# Side-chain changes in a minibinder against a Rotaria FAS1 domain protein

The target is a FAS1 domain-containing protein from the rotifer Rotaria, and the sequence used here may cover just one domain of it. Its binding site is mostly helical, combining a hydrophobic N-terminal helix with a second nonpolar patch bordered by polar and charged residues.

Target sequence: MHFIAVLILAALTLLHQASSSTDQLPSVIQLINKDERFTILALALQAIGVTEADDIEGPYTLFAPNDAAFNAVPRDVVEHLSDPKNVAELGELIAYHVIPEKAITAAQIQAMSLPTQLKTLTDASVTVSKDNNRIKVNDATVIASDIIAKNGIIHVIDKVLLPKAKSD

The binder is an 82-residue minibinder with three helices.

Starting sequence: MSERERERKERHPMLWRLLQRYKEMIAEKARELIRSAERVQRAMERDPERLARDLEEFLRLARELSGMLEQLERYERYWERQ

Predicted starting complex, target first:
């Protein structure tokens, strides 16, 4: 036990002192992990096992809900998605916010024939539209756009994109 | 849990639940690191040919845990401001 404890403490101490940085443009996941606007999204990514090392190569577009957007999600939905038994559904929700194979700028979206649908990483699409010079994704509004990452583009949205469920 | 913290949990249920999940993930990583250190010790005693590989795995887990602990500090500062 003494050897193991000393080894662990020494390793953690040395790794803490040995941090380095580069001047490379950060990845999408790196930006989400460091930006306090996205604390809940970052924790959700951690919960589904998406790490900076496992980021997709890109290019891709992320519609990133800020923390206020997550706080507006109905409580029963929050409790369901936060349950570790439902991690696959949380992953599906996150994938619904990702447009694969394209890093689409706000200008490119506005140049499209709107409204139109964009395919996400799921079996479902989101509808992009324009309202009062703001880009909308489903019922969410893009409130900050064109956050450039090494492997994609982030657009901040004010609501979590929830795929429609059948209502009875 | 204090009354102030109970009220914060009610205002921010997703943040609280995901933060507890992250703490559990840290605990699991710490247990993996301990098991990895035990493999290093065993290699030193019985199988020196595996020592380099076991030590590399130990250092990889230590780096991961260190990063998770740094990130936890940021998440807890954010939580305290809520």
């Amino acid at each position: 036990m003494h050897f193991i404890a000393v080894l662990i403490l020494a390793a953690l101490t040395l790794l803490h002192q040995a941090s380095s940085s580069t001047d490379q443009l950060p990845s999408v996941i790196q930006l989400i992990n460091k930006d306090e606007r996205f604390t809940i999204l970052a924790l959700a990514l951690q919960a589904i096992g998406v790490t900076e090392a496992d980021d997709i190569e890109g290019p891709y577009t992320l519609f990133a809900p800020n923390d206020a957007a997550f706080n507006a999600v109905p409580r029963d939905v929050v409790e369901h998605l936060s349950d570790p038994k439902n991690v696959a559904e949380l992953g599906e929700l996150i994938a619904y916010h990702v447009i694969p194979e394209k890093a689409i700028t706000a200008a490119q979206i506005q140049a499209m024939s709107l409204p139109t649908q964009l395919k996400t990483l799921t079996d479902a699409s989101v509808t992009v539209s324009k309202d009062n010079n703001r880009i909308k994704v489903n019922d969410a509004t893009v409130i900050a756009s064109d956050i450039i990452a090494k492997n994609g583009i982030i657009h901040v949205i004010d609501k979590v994109l929830l795929p429609k469920a059948k209502s009875d | 849990m204090s009354e102030r913290e109970r009220e914060r949990k009610e205002r921010h249920p997703m943040l609280w639940r995901l933060l507890q999940r992250y703490k559990e993930m840290i605990a699991e990583k710490a247990r993996e690191l301990i098991r990895s250190a035990e493999r290093v010790q065993r290699a030193m005693e019985r199988d020196p040919e595996r020592l380099a590989r076991d030590l590399e795995e130990f250092l990889r887990l230590a780096r991961e845990l260190s990063g998770m602990l740094e990130q936890l500090e940021r998440y807890e500062r954010y939580w305290e401001r809520q």

Each round changes the parent, meaning the best design so far, and is compared with it. All structures and binding effects here, however reasonable they look, are computed rather than measured.

## Round 1: R to Q at position 21

In silico, this variant's affinity improves over the parent's. In the binder's second helix, R21 lies against target A47 and P84. Glutamine keeps the P84 contact and hydrogen-bonds to the backbone of target S82, so a shorter, neutral side chain seems to suit this edge. Q21 is carried forward.

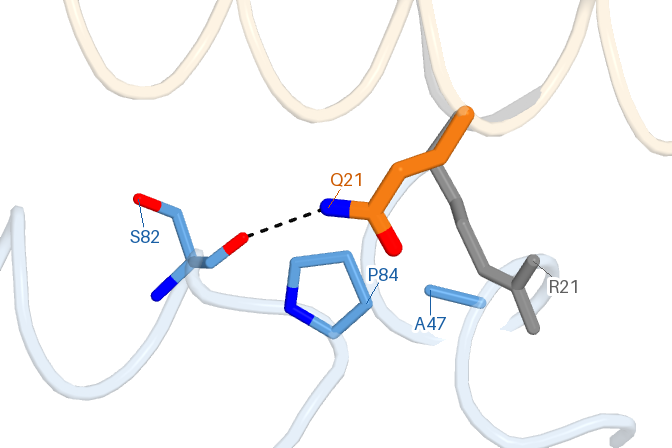
R to Q at position 21, with the old side chain gray, the new one orange, and target A47, S82 and P84 blue. Throughout, dashed lines are the polar contacts of just the one model drawn; the description keeps to bonds found in a majority of the models.

## Round 2: Q to R at position 21 and Q to Y at position 71

With these changes, interaction with the target is predicted to be disfavoured. Restoring R21 gives up the bond to target S82. In the third helix, Y71 trades glutamine's hydrogen bond to the backbone of target N33 for one to target E52. Round 1 suggests that the reversal contributes, but tyrosine's share is unknown. Neither change is kept.

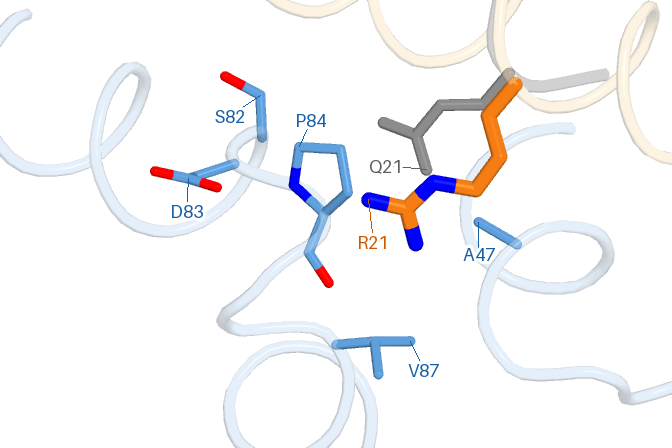
Q to R at position 21, near target A47, S82 and P84.

## Round 3: Q to K at position 71

Against the target, this variant is modelled to perform worse than the parent. Lysine still touches target N33 and forms a salt bridge with target E52, but loses the N33 backbone bond. An exposed charge pair may not repay the loss of a well-placed amide. Q71 stays.

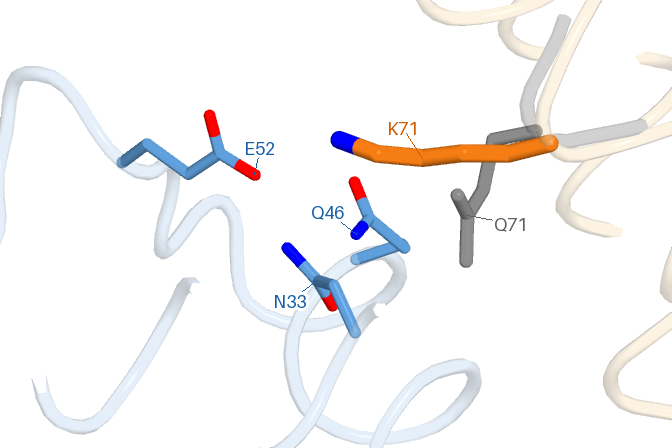
Q to K at position 71, with target N33, Q46 and E52.

## Round 4: R to Q at position 11 and L to F at position 18

This variant is expected to lose affinity. Position 11, in the first helix, makes no lasting target contact with either side chain. In the second helix, L18 rests on target L43 and A44, while phenylalanine also reaches I40, A47, S82 and L90. The ring may crowd this patch, although the two changes cannot be separated. Both are dropped.

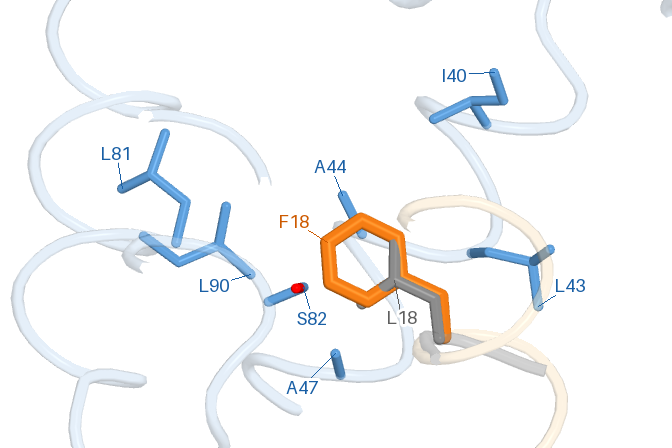
L to F at position 18, among target I40, L43, A44, A47, S82 and L90.

## Round 5: H to F at position 12

Judged against the parent, this change improves predicted binding. H12, in a binder loop, only grazes target N71, whereas phenylalanine settles against it. The larger, nonpolar ring plausibly offers a better packing surface. F12 joins the parent.

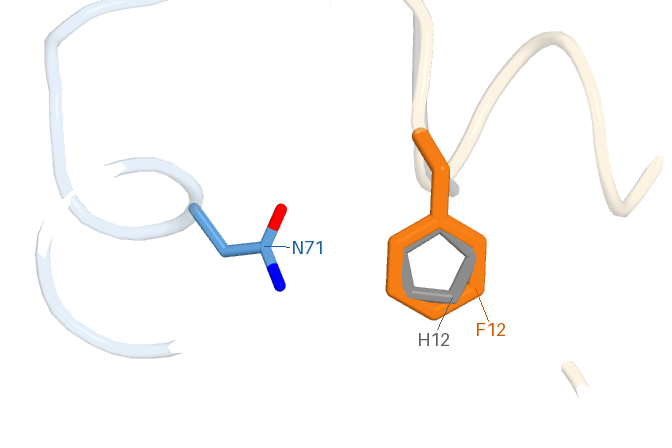
H to F at position 12, beside target N71.

## Round 6: M to L at position 44

Computed binding resembles that of the parent. Both side chains meet target F3 from the second helix, suggesting that either hydrophobic residue serves. Elsewhere, binder R74 stops resting against target K34. M44 is retained.

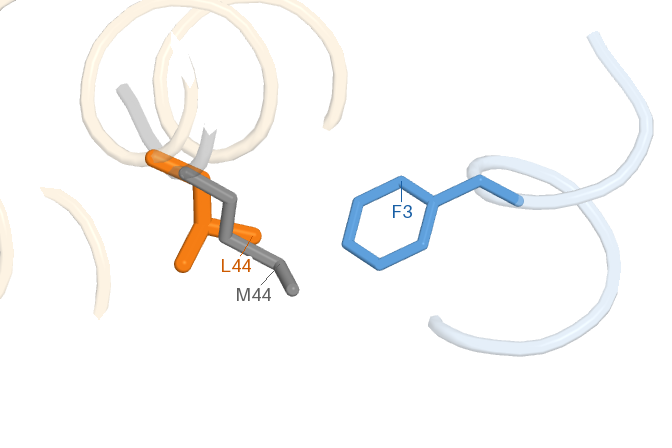
M to L at position 44, beside target F3.

## Round 7: R to I at position 17 and R to K at position 74

Modelled affinity rises above the parent's. In the second helix, R17 touches target E79 and S82 and bonds to the E79 backbone; isoleucine keeps only the S82 contact. In the third helix, K74 loses arginine's packing and backbone bond with target K34, while binder Y78 gains contact with target E36.

These contacts, mostly losses, do not explain the gain, and neither change can be credited alone. Both are carried forward.

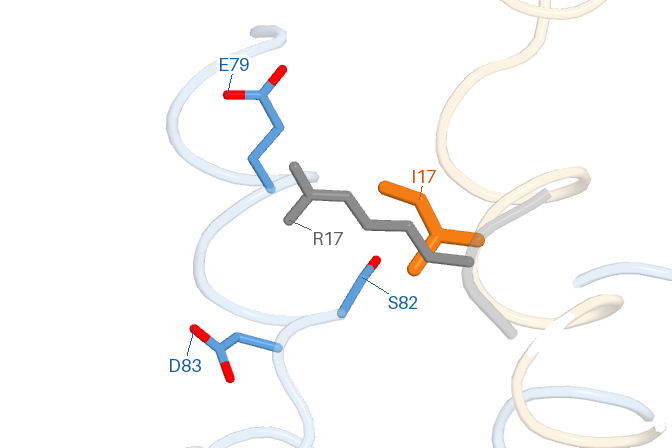
R to I at position 17, with target E79, S82 and D83.

## Round 8: Q to K at position 71

On the updated parent, this change is again predicted to disfavour the interaction. Lysine swaps the backbone bond with target N33 for a salt bridge with target E52. Binder K74 now bonds to that backbone, but binder Y75 loses a hydrogen bond to target Q46. The repeat strengthens the case for glutamine, which stays.

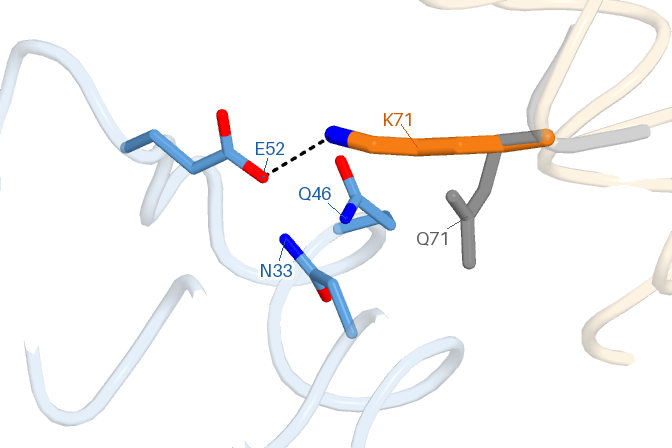
Q to K at position 71, near target N33, Q46 and E52.

## Round 9: K to Y at position 9

In the prediction, this variant performs on par with the parent. K9, in the first helix, has no stable partner, and tyrosine merely brushes target R75 and E79, probably too lightly to matter. The parent is unchanged.

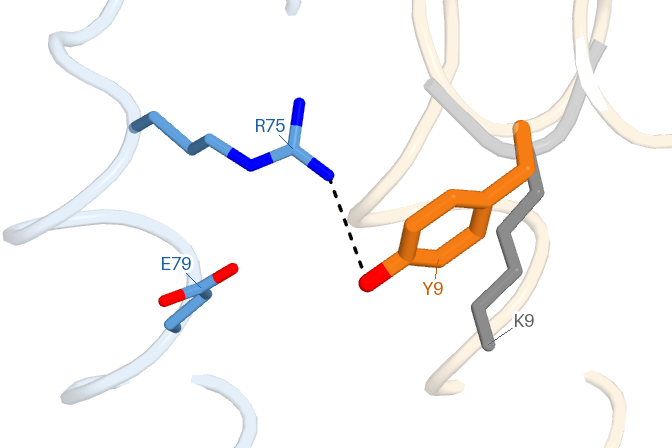
K to Y at position 9, with target R75 and E79.

## Round 10: A to I at position 37

This variant is expected to keep the parent's affinity. In the second helix, A37 sits against target I4 and I8; isoleucine meets F3 and L7 instead. Binder L59 gains contact with target A10, but binder L33, E38 and V40 lose theirs along the same target helix. The added bulk appears to redistribute packing without improving it. A37 remains.

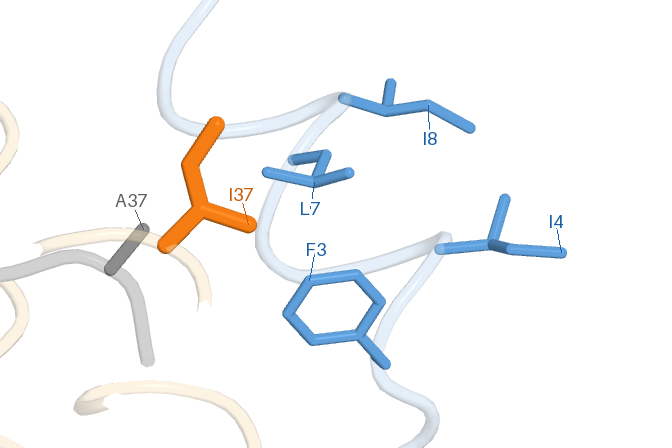
A to I at position 37, facing target F3, I4, L7 and I8.

## Round 11: L to I at position 18

Relative to the parent, this change makes about no difference to predicted binding. Isoleucine keeps target L43 and A44 and adds L90. Nearby packing shifts, and the hydrogen bonds from binder E10 and Q21 to target R75 and S82 disappear. Gains and losses may cancel, and L18 stays.

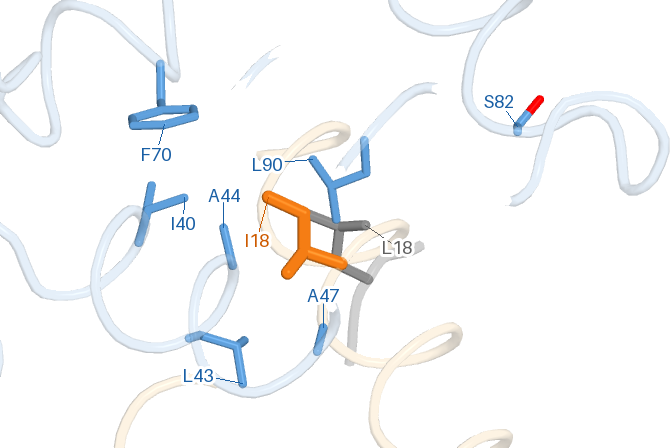
L to I at position 18, near target L43, A44 and L90.

## Round 12: Y to F at position 78

Computed binding trails that of the parent. In the third helix, Y78 lies on target E36 and T39 and hydrogen-bonds to D67. Phenylalanine touches T39 and D67 but cannot make that bond. The hydroxyl probably helps the ring suit this acidic, polar surface, and Y78 is retained.

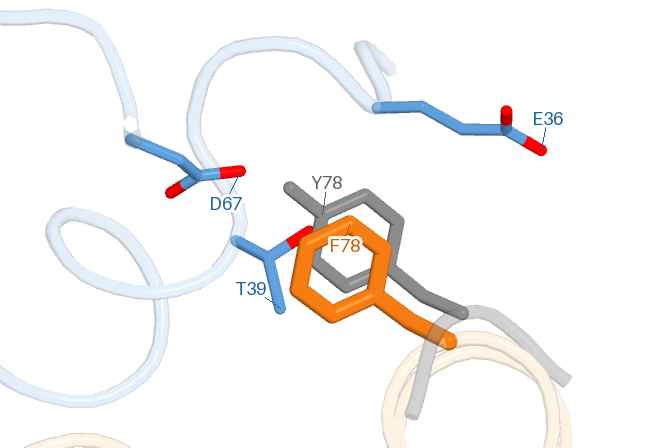
Y to F at position 78, with target E36, T39 and D67.

## Round 13: K to Y at position 9 and L to A at position 15

In silico, affinity improves over the parent's. Y9 now hydrogen-bonds to target E79, and A15, in the second helix, keeps leucine's contact with target I40. Binder L19 reaches target L43, while binder Y75 gains a bond to target N33 and packing against Q46. Binder F12 leaves target N71, and binder Y78 loses its contact with target E36 and its bond to D67.

Y9 alone makes little difference to this same parent, so A15 seems to matter, by itself or together with Y9. A smaller side chain may let its neighbours settle closer. Both changes are carried forward.

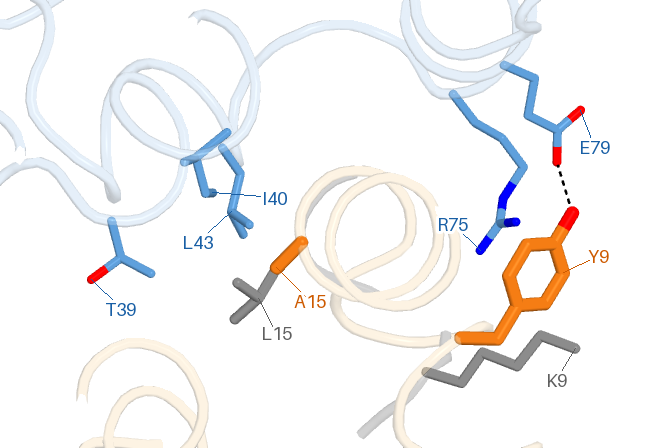
L to A at position 15 and K to Y at position 9, with target I40, L43, R75 and E79.

## Round 14: Q to W at position 41 and Y to I at position 75

Interaction with the target is predicted to be strongly disfavoured. In the second helix, W41 touches target F3 just as glutamine does. In the third, Y75 spans target T39, A42, L43 and Q46 and hydrogen-bonds to N33 and Q46, whereas isoleucine holds only T39 and L43. That loss is the likelier cause, though it is not isolated. Neither change is kept.

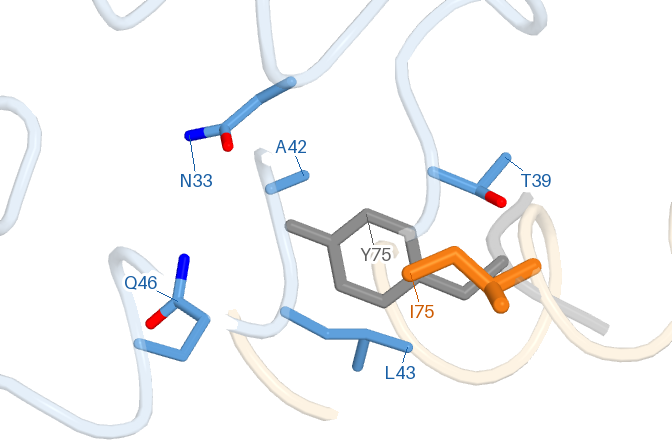
Y to I at position 75, with target N33, T39, A42, L43 and Q46.

## Round 15: L to A at position 59 and Y to I at position 75

Against the target, this variant is modelled to perform far worse than the parent. In the third helix, L59 skims target A11 and L15, while alanine meets target L14. I75 again lacks tyrosine's hydrogen bonds and broad packing, and binder L33 and A37 lose contact with the target's N-terminal helix. Two large declines sharing I75 point to that change, although it is never tested alone. The parent stands.

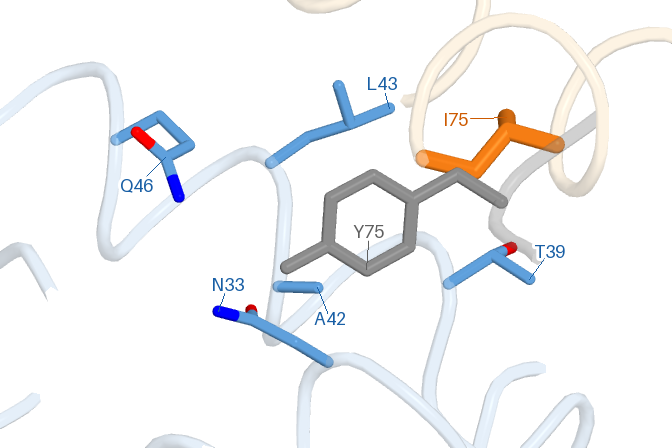
Y to I at position 75, facing target N33, T39, A42, L43 and Q46.

## Round 16: L to F at position 18 and A to V at position 37

This variant is expected to lose affinity. F18 adds target A47 and L90 to leucine's contacts, while binder Q21 slips off target P84. Alanine at 37 fits against target I4 and I8, but valine scarcely reaches I4. Since the larger isoleucine is tolerated at 37 and F18 appears in an earlier decline, suspicion falls on the ring, without proof. Both changes are dropped.

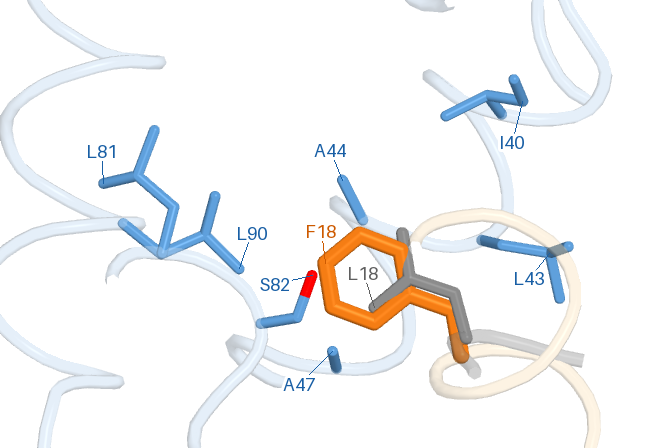
L to F at position 18, among target L43, A44, A47, S82 and L90.

## The final design

The best design comes from round 13, and its predicted binding is far better than the starting design's, with a confidently modelled interface. It differs from the start by Y9, F12, A15, I17, Q21 and K74.

Final sequence: MSERERERYERFPMAWILLQQYKEMIAEKARELIRSAERVQRAMERDPERLARDLEEFLRLARELSGMLEQLEKYERYWERQ

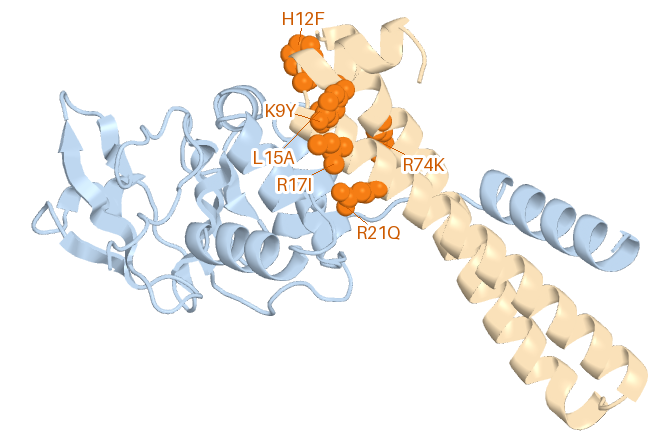
The final complex, with the target pale blue, the binder pale orange and the side chains that differ from the start as orange spheres.

## What this target wants from a binder

The predictions favour aromatic packing paired with hydrogen bonding on the binder's third helix. Tyrosine at 75 covers the surface around target L43 while bonding to N33 and Q46. Tyrosine also suits 78, where its final hydrogen bond is to target N71, and glutamine at 71 reaches the target N33 backbone.

On the second helix, they favour leucine or isoleucine at 18, glutamine at 21 and a small alanine at 15, tested alongside Y9. Farther along, nonpolar residues meet the target's N-terminal helix with some latitude: alanine or isoleucine at 37, methionine or leucine at 44. Binder F12 and the pair I17 and K74 are favoured when introduced, though the final contacts do not show why.

The changes to avoid are lysine at 71, phenylalanine at 78, a return to arginine at 21 and, on evidence from paired changes, isoleucine at 75 and phenylalanine at 18. A new salt bridge or wider contact does not by itself improve predicted binding at this site.